Target, a ferredoxin from a Flavobacteriaceae bacterium: MKSNELDISLKIVDRKGNVHIVDAPIDMGLNLMDIVRMYDLAPDGTIGVCGGIAMCASCQCYILSSHKLLDKSDEEEAMLGDVIEVKRNSRLACQIQINSELEGLAIELAPAELD

Starting binder, a 72-residue minibinder: SREARKRARLLYLLKLFLEKAESAKADELFTEAERKKREKFREALKKLEEGRAEPSDEFMEEVMAIMRRLAQ

Co-folded model of the target and the binder:
């Protein structure tokens, strides 16, 4: 292979329940929300409104695998207190930076906050 | 394919850059030199959407470097 393979593989269950196995680059400064948007796994306007500024309630996901993630910040915890269908395994996708330790990460997108 | 993946990633990075660079937070997020690249990047995005260009590795790295810096 003539290029460094700097990708990891992610499993993403979209809001319709469809499973996507996607390659995510670890060297472009992207978070999990960016990966969802890059592959068009959620309708435009329903995810990623904050653009990495801090809080993106529209990017809630449920962590299905057992990866060790950074602890939620106070801001993330506060935002999760206001979203619909929050669960114990809820995280904001924009707070999960893509790196090599997340190989095989599995997540499910939470319902859109259209109501 | 590898080329389709590279194109899709560059398209996303350019859209992301422009979204942030044209937002109310552009001055907070970017240096003046980076903001001056808006027109160049907008032109590149248009060409890629039209299928008119294969992006160089050098251009891809230019965009990636900015986006990596923002993620810090």
């Amino acid at each position: 292979m003539k290029s460094n393979e700097l990708d990891i593989s992610l499993k993403i269950v979209d809001r319709k329940g469809n499973v996507h196995i996607v390659d995510a680059p670890i060297d472009m400064g992207l978070n999990l929300m960016d990966i969802v948007r890059m592959y068009d796994l959620a309708p435009d306007g329903t995810i990623g409104v904050c653009g990495g500024i801090a809080m993106c309630a529209s990017c809630q996901c449920y962590i299905l695998s057992s990866h060790k993630l950074l602890d939620k910040s106070d801001e993330e915890e506060a935002m999760l207190g206001d979203v619909i269908e929050v669960k114990r395994n809820s995280r904001l996708a924009c707070q999960i930076q893509i790196n090599s330790e997340l190989e095989g990460l599995a997540i499910e997108l939470a319902p859109a906050e259209l109501d | 394919s590898r080329e389709a993946r590279k194109r899709a990633r560059l398209l996303y990075l350019l859209k992301l850059f422009l979204e942030k660079a044209e937002s109310a937070k552009a001055d907070e997020l970017f240096t003046e030199a980076e903001r001056k690249k808006r027109e160049k990047f907008r032109e590149a995005l248009k060409k890629l959407e039209e299928g008119r260009a294969e992006p160089s590795d050098e251009f891809m790295e230019e965009v990636m470097a900015i986006m990596r810096r923002l993620a810090q």

The target's site combines strand residues (Asp7, Ile21 to Pro25), loop residues (including Asp27 to Leu30) and a helical face (Asp34, Arg37, Met38, Tyr39). The binder meets it with helices 1 and 3. All structures and binding outcomes here come from a prediction model, not from experiments. Each mutant edits the binder and is compared with the running best, initially the starting design.

## Mutant 1

Problem: What does Leu16Trp + Glu19Trp + Lys20Tyr do in helix 1?

Solution: The modelled interaction gets much weaker, and the binder cannot be placed reliably. Glu19 had formed a salt bridge with target Arg37, while Leu16 and Lys20 only grazed the target. Losing that bridge or crowding the edge with aromatic rings could be responsible.

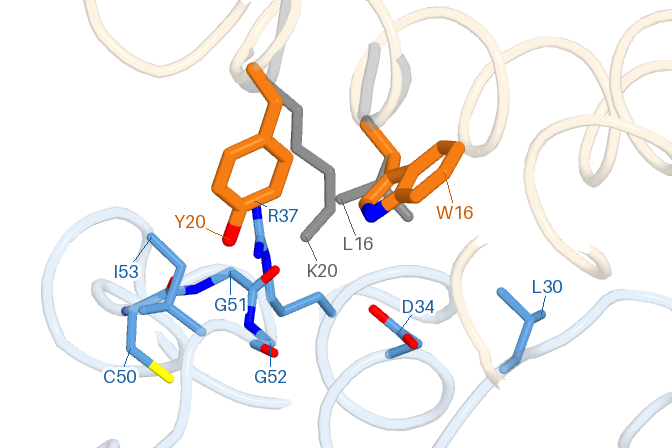
Leu16Trp and Lys20Tyr overlaid on the earlier pose near target Leu30, Asp34 and Gly51, with old side chains gray, new ones orange and target residues blue. Dashes in these pictures mark polar contacts in a single prediction; a bond that most other predictions lack is treated as absent in the text.

## Mutant 2

Problem: How does Tyr12Asp + Lys20Thr fare in the same helix?

Solution: It makes the modelled interaction far weaker, leaving the pose uncertain. Tyr12 had hydrogen-bonded to target Asp34 and rested against target Arg37 and Met38. Aspartate removes the ring and would bring negative charge near another acid, a likelier cause than the peripheral edit at 20.

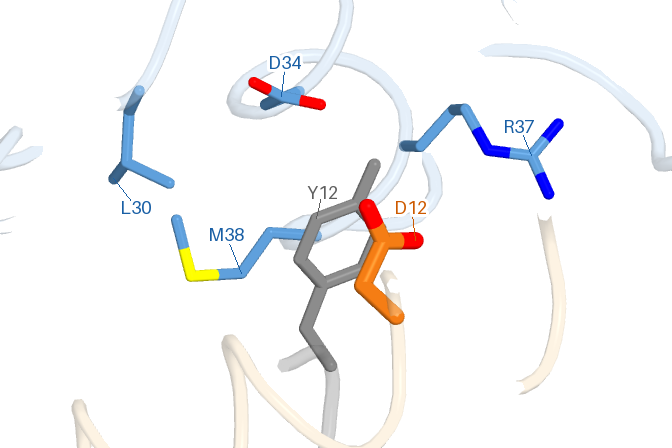
Tyr12Asp beside target Asp34, Arg37 and Met38.

## Mutant 3

Problem: What if the pair is Tyr12Asp + Lys20Tyr?

Solution: Again the modelled interaction is much weaker, with no dependable pose. Tyrosine in place of threonine at 20 offers no rescue. Suspicion falls on the shared Tyr12Asp, although both mutants also lose Lys20.

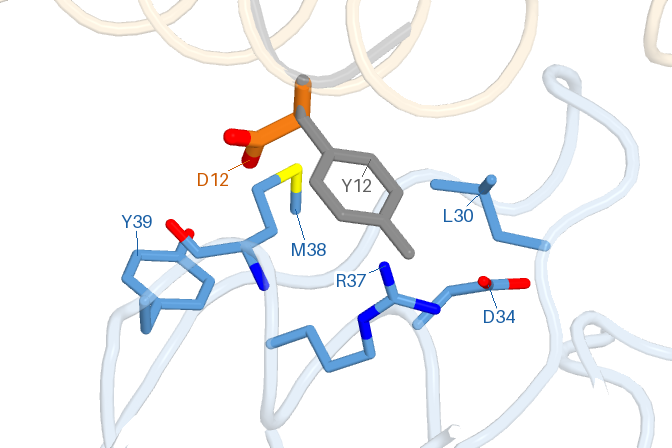
Tyr12Asp overlaid on the earlier pose near target Asp34, Arg37 and Met38.

## Mutant 4

Problem: What follows from Phe17Leu in helix 1?

Solution: The modelled interaction gets stronger, and this mutant becomes the running best. Neither side chain keeps steady contact with the target, but binder Leu13 now reaches target Leu30. The smaller residue may act indirectly, letting helix 1 settle differently.

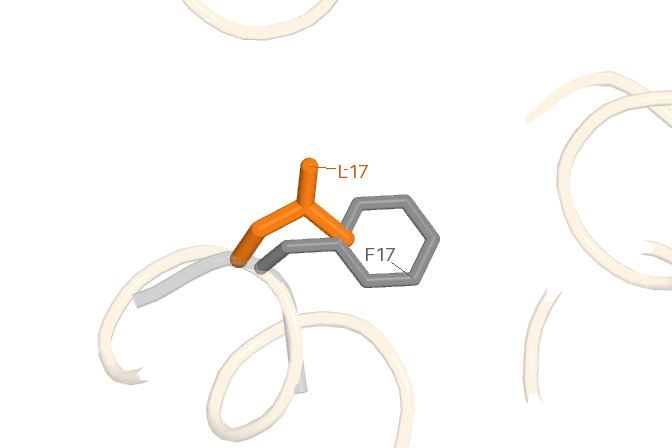
Phe17Leu with the old binder overlaid on the new pose and no target residue near enough to draw.

## Mutant 5

Problem: What is the effect of Leu13Ala + Glu61Pro, in helices 1 and 3?

Solution: A much weaker modelled interaction results, without a trustworthy pose. Leu13 had made hydrophobic contact with target Met28 and Leu30, which alanine is probably too short to keep. Glu61 only brushed target Ser3, but proline can disrupt a helix, so either edit may contribute.

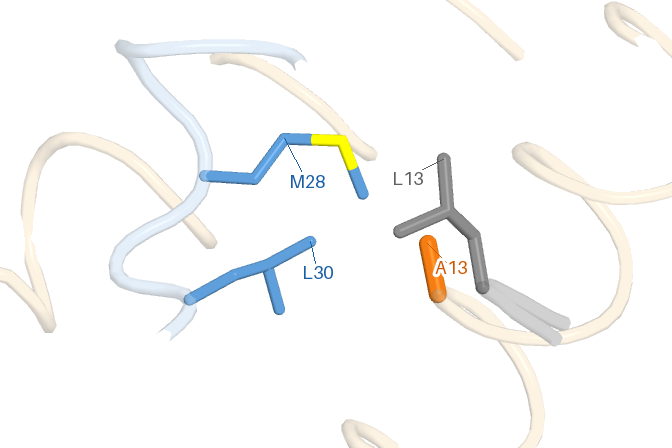
Leu13Ala beside target Met28 and Leu30.

## Mutant 6

Problem: What does reversing a charge with Glu61Arg do?

Solution: The modelled interaction stays about the same, and the edit is not kept. Glu61's faint touch on target Ser3 gives way to no steady contact, suggesting that charge matters little here.

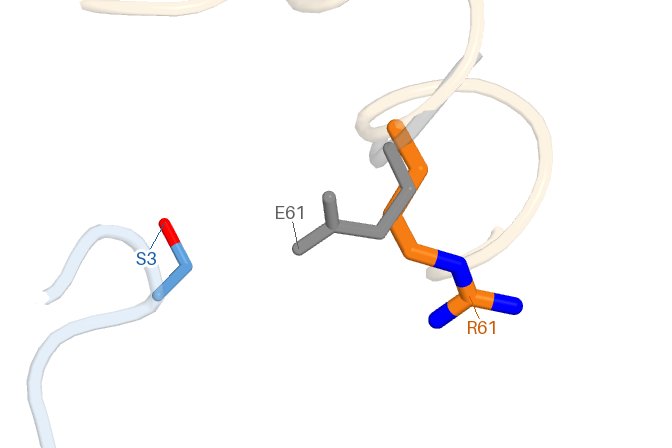
Glu61Arg near target Ser3.

## Mutant 7

Problem: How does helix 3 respond to Glu61Ser + Arg68Leu?

Solution: The modelled interaction becomes far weaker, and the binder's placement is unclear. In the running best, Arg68 forms a salt bridge with target Asp27 and lies along target Met28. Leucine cannot pair with the acid. Since position 61 tolerated arginine, the edit at 68 is the likelier cause.

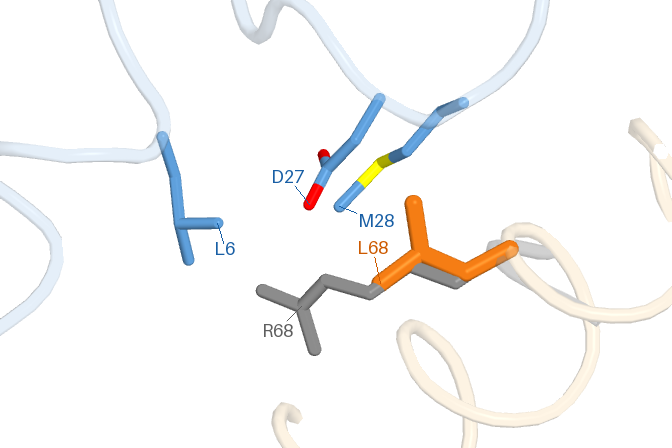
Arg68Leu overlaid on the earlier pose near target Asp27 and Met28.

## Mutant 8

Problem: What happens with Ala71Ile, at the end of helix 3?

Solution: The modelled interaction gets weaker. Ala71 sits against target Met28, and isoleucine touches target Gly29 as well, so added contact does not explain the result. A branched side chain may fit poorly against this loop, and it favors a helix less than alanine does.

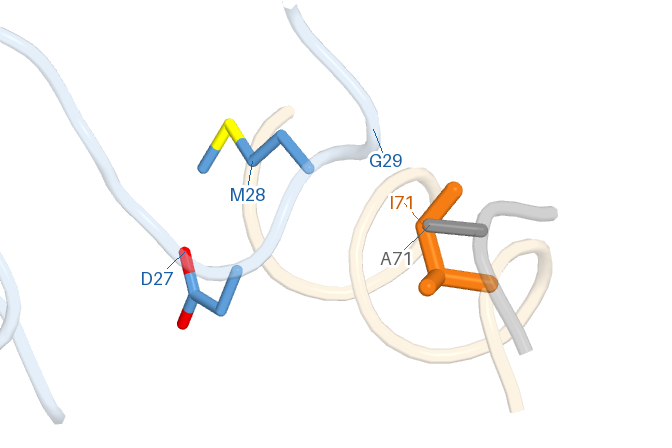
Ala71Ile beside target Met28 and Gly29.

## Mutant 9

Problem: Where does Leu16Phe + Met64Phe + Arg68Val lead?

Solution: It leads to a much weaker modelled interaction and an unresolved pose. Valine cannot replace Arg68's salt bridge to target Asp27, and a rigid ring may not fit where flexible Met64 met target Met28. Leu16 only skimmed target Leu30. The individual effects cannot be separated.

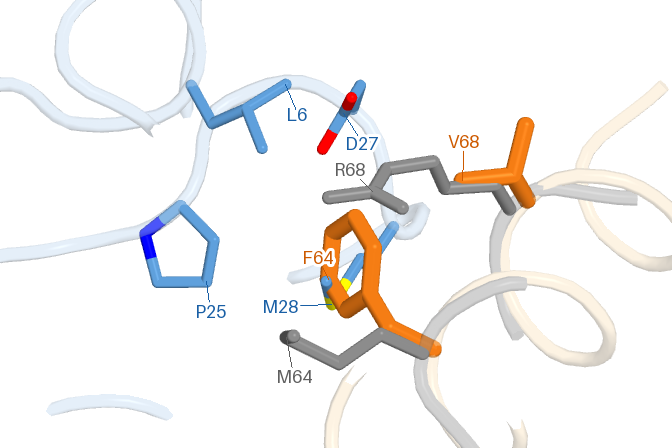
Arg68Val and Met64Phe overlaid on the earlier pose near target Asp27 and Met28.

## Mutant 10

Problem: What comes of Arg9Phe + Tyr12Trp in helix 1?

Solution: The modelled interaction is far weaker, and no reliable pose emerges. Arg9 had paired with target Asp7 while lying against target Pro25 and Met38. Phenylalanine lacks that charge, and tryptophan lacks the hydroxyl Tyr12 can offer target Asp34. Either loss could matter.

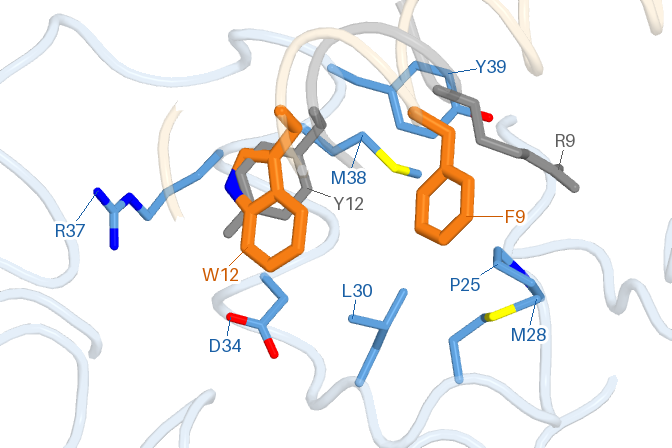
Arg9Phe and Tyr12Trp near target Pro25, Asp34 and Met38.

## Mutant 11

Problem: How does Arg5Gln + Lys47Glu, in helices 1 and 2, compare?

Solution: A stronger modelled interaction makes this the new running best. Arg5 had hydrogen-bonded to the backbone of target Ile21 and touched target Tyr39. Gln5 keeps both, adding a backbone hydrogen bond to target Asp23 and contact with target Val22, though binder Leu13 loses target Leu30.

An amide both donates and accepts hydrogen bonds, which suits an exposed strand edge. Position 47 has no steady target contact either way, but it alters the net charge, so neither edit earns sole credit.

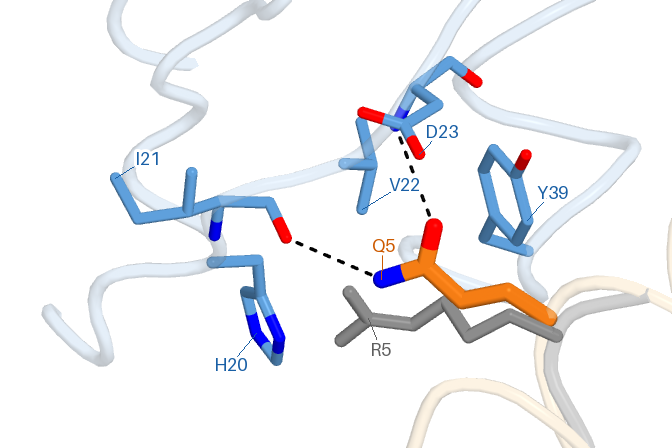
Arg5Gln beside target Ile21, Val22, Asp23 and Tyr39.

## Mutant 12

Problem: What does Arg9Tyr + Arg68Trp do across helices 1 and 3?

Solution: The modelled interaction gets much weaker. Tyr9 hydrogen-bonds to target Asp7 and Trp68 touches target Asp27, but both salt bridges are gone. The binder shifts, and Gln5 loses its backbone hydrogen bonds. New contacts, including binder Glu19's salt bridge with target Arg37, evidently do not compensate.

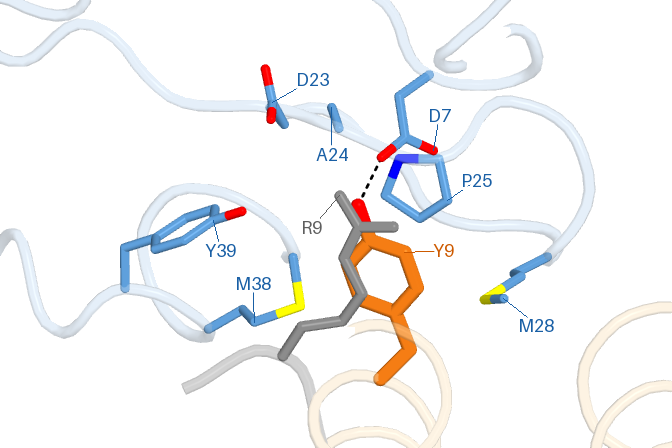
Arg9Tyr near target Asp7, Pro25, Met28 and Met38.

## Mutant 13

Problem: What is the outcome of Tyr12Leu + Leu16Phe + Glu61Ala?

Solution: The modelled interaction turns far weaker, with the pose in doubt. Leu16 and Glu61 had only marginal contacts. That points toward position 12, where leucine cannot hydrogen-bond to target Asp34.

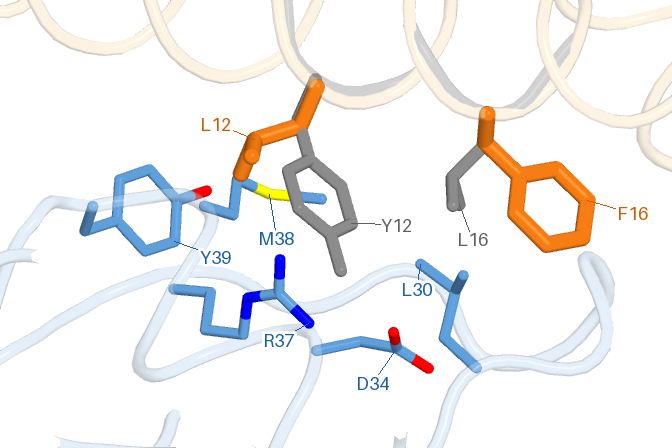
Tyr12Leu and Leu16Phe overlaid on the earlier pose near target Leu30, Asp34 and Met38.

## Mutant 14

Problem: How does Met64Phe + Met67Trp + Arg68Phe fare in helix 3?

Solution: The result is a much weaker modelled interaction with no credible placement. All three original side chains had gathered around target Met28. Bulky rings may crowd that residue, and Phe68 also forfeits the salt bridge to target Asp27.

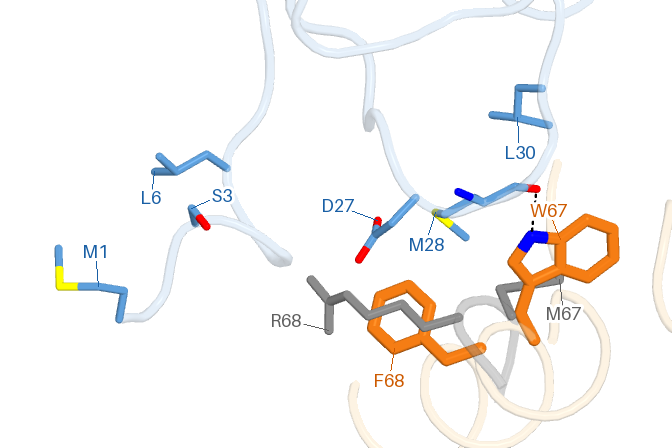
Arg68Phe and Met67Trp near target Asp27 and Met28.

## Mutant 15

Problem: What about Ala24Gly + Leu29Ile in the binder's loop region, together with Met64Gln in helix 3?

Solution: The modelled interaction gets stronger, and all three edits join the running best. Gln64 stays against target Met28 but drops methionine's contact with target Ser3. Neither loop position steadily touches the target, before or after. The contacts do not explain the gain, and no edit is isolated.

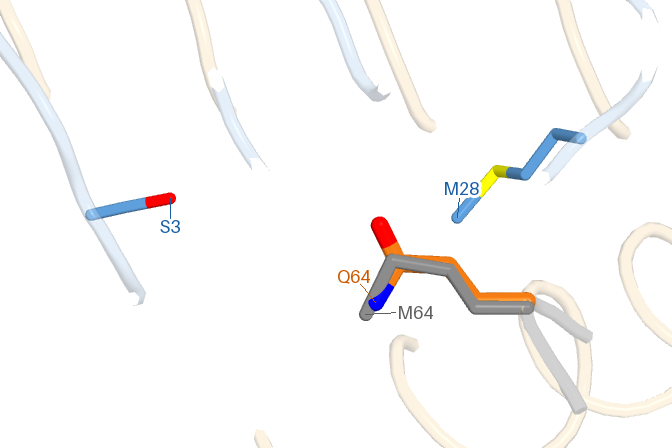
Met64Gln near target Ser3 and Met28.

## Mutant 16

Problem: What does Gln5Met change in helix 1?

Solution: It leaves the modelled interaction essentially unchanged and is not carried forward. Methionine loses the backbone hydrogen bonds to target Ile21 and Asp23 but still lies against target Val22 and Tyr39. Those bonds therefore seem dispensable when a hydrophobic side chain fills the space.

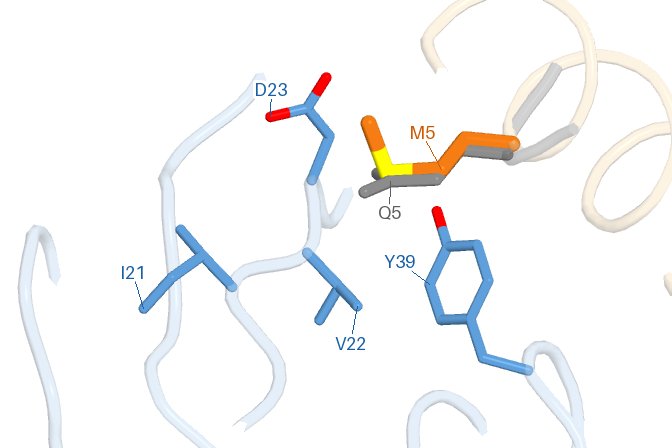
Gln5Met beside target Ile21, Val22, Asp23 and Tyr39.

## Mutant 17

Problem: What does Leu16Phe do alone?

Solution: The modelled interaction holds about steady, so Leu16 stays. Its light touch on target Leu30 disappears, as does binder Leu13's contact with target Met28. This tolerance suggests that the other edits drove the losses in mutants 9 and 13, although the background has since changed.

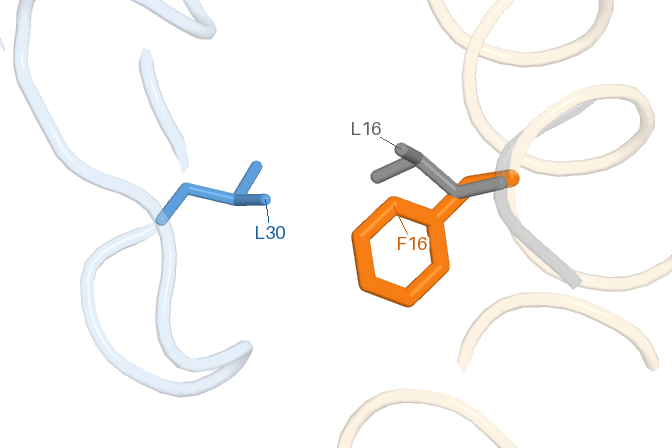
Leu16Phe near target Leu30.

## Mutant 18

Problem: What results from Gln5Arg + Tyr12Leu + Met67Leu?

Solution: The modelled interaction gets much weaker. The pose shifts, Arg5 merely grazes target Tyr39, and binder Ala8 loses contact with that ring. Leu12 still meets target Arg37 and Met38 but no longer engages target Asp34, while Leu67 keeps target Met28. Positions 5 and 12 are thus the likelier causes.

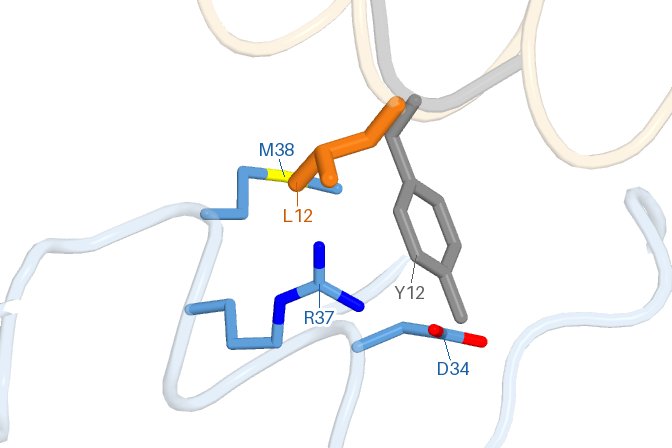
Tyr12Leu near target Asp34, Arg37 and Met38, with the old binder overlaid on the new pose.

## What this target wants

Mutant 15 is the best overall, carrying Arg5Gln + Phe17Leu + Ala24Gly + Leu29Ile + Lys47Glu + Met64Gln. Its modelled interaction is far stronger than the starting design's, and its interface is predicted with confidence.

Final binder: SREAQKRARLLYLLKLLLEKAESGKADEIFTEAERKKREKFREALKELEEGRAEPSDEFMEEVQAIMRRLAQ

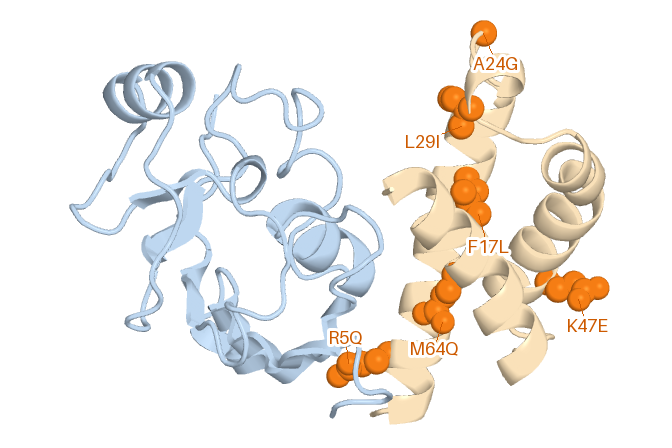
The final complex, with the target pale blue, the binder pale orange and side chains that differ from the start as orange spheres.

The predictions favor arginine at binder positions 9 and 68, pairing with target Asp7 and Asp27, and tyrosine at 12, hydrogen-bonding to target Asp34 while covering target Arg37 and Met38. Every mutant replacing one of these has a far weaker modelled interaction, though each also carries other edits.

Around target Met28, they favor the binder's nonaromatic Leu13, Gln64 and Met67, with a small Ala71. Glutamine or methionine suits position 5, against target Val22 and Tyr39, with binder Ala8 alongside. Leucine is preferred to phenylalanine at 17, despite having no steady target contact, while positions 16 and 61 allow some variation.

The predictions argue against trading the salt bridges for hydrophobic bulk, clustering aromatic rings around target Met28, placing an acid near target Asp34, or putting isoleucine at 71.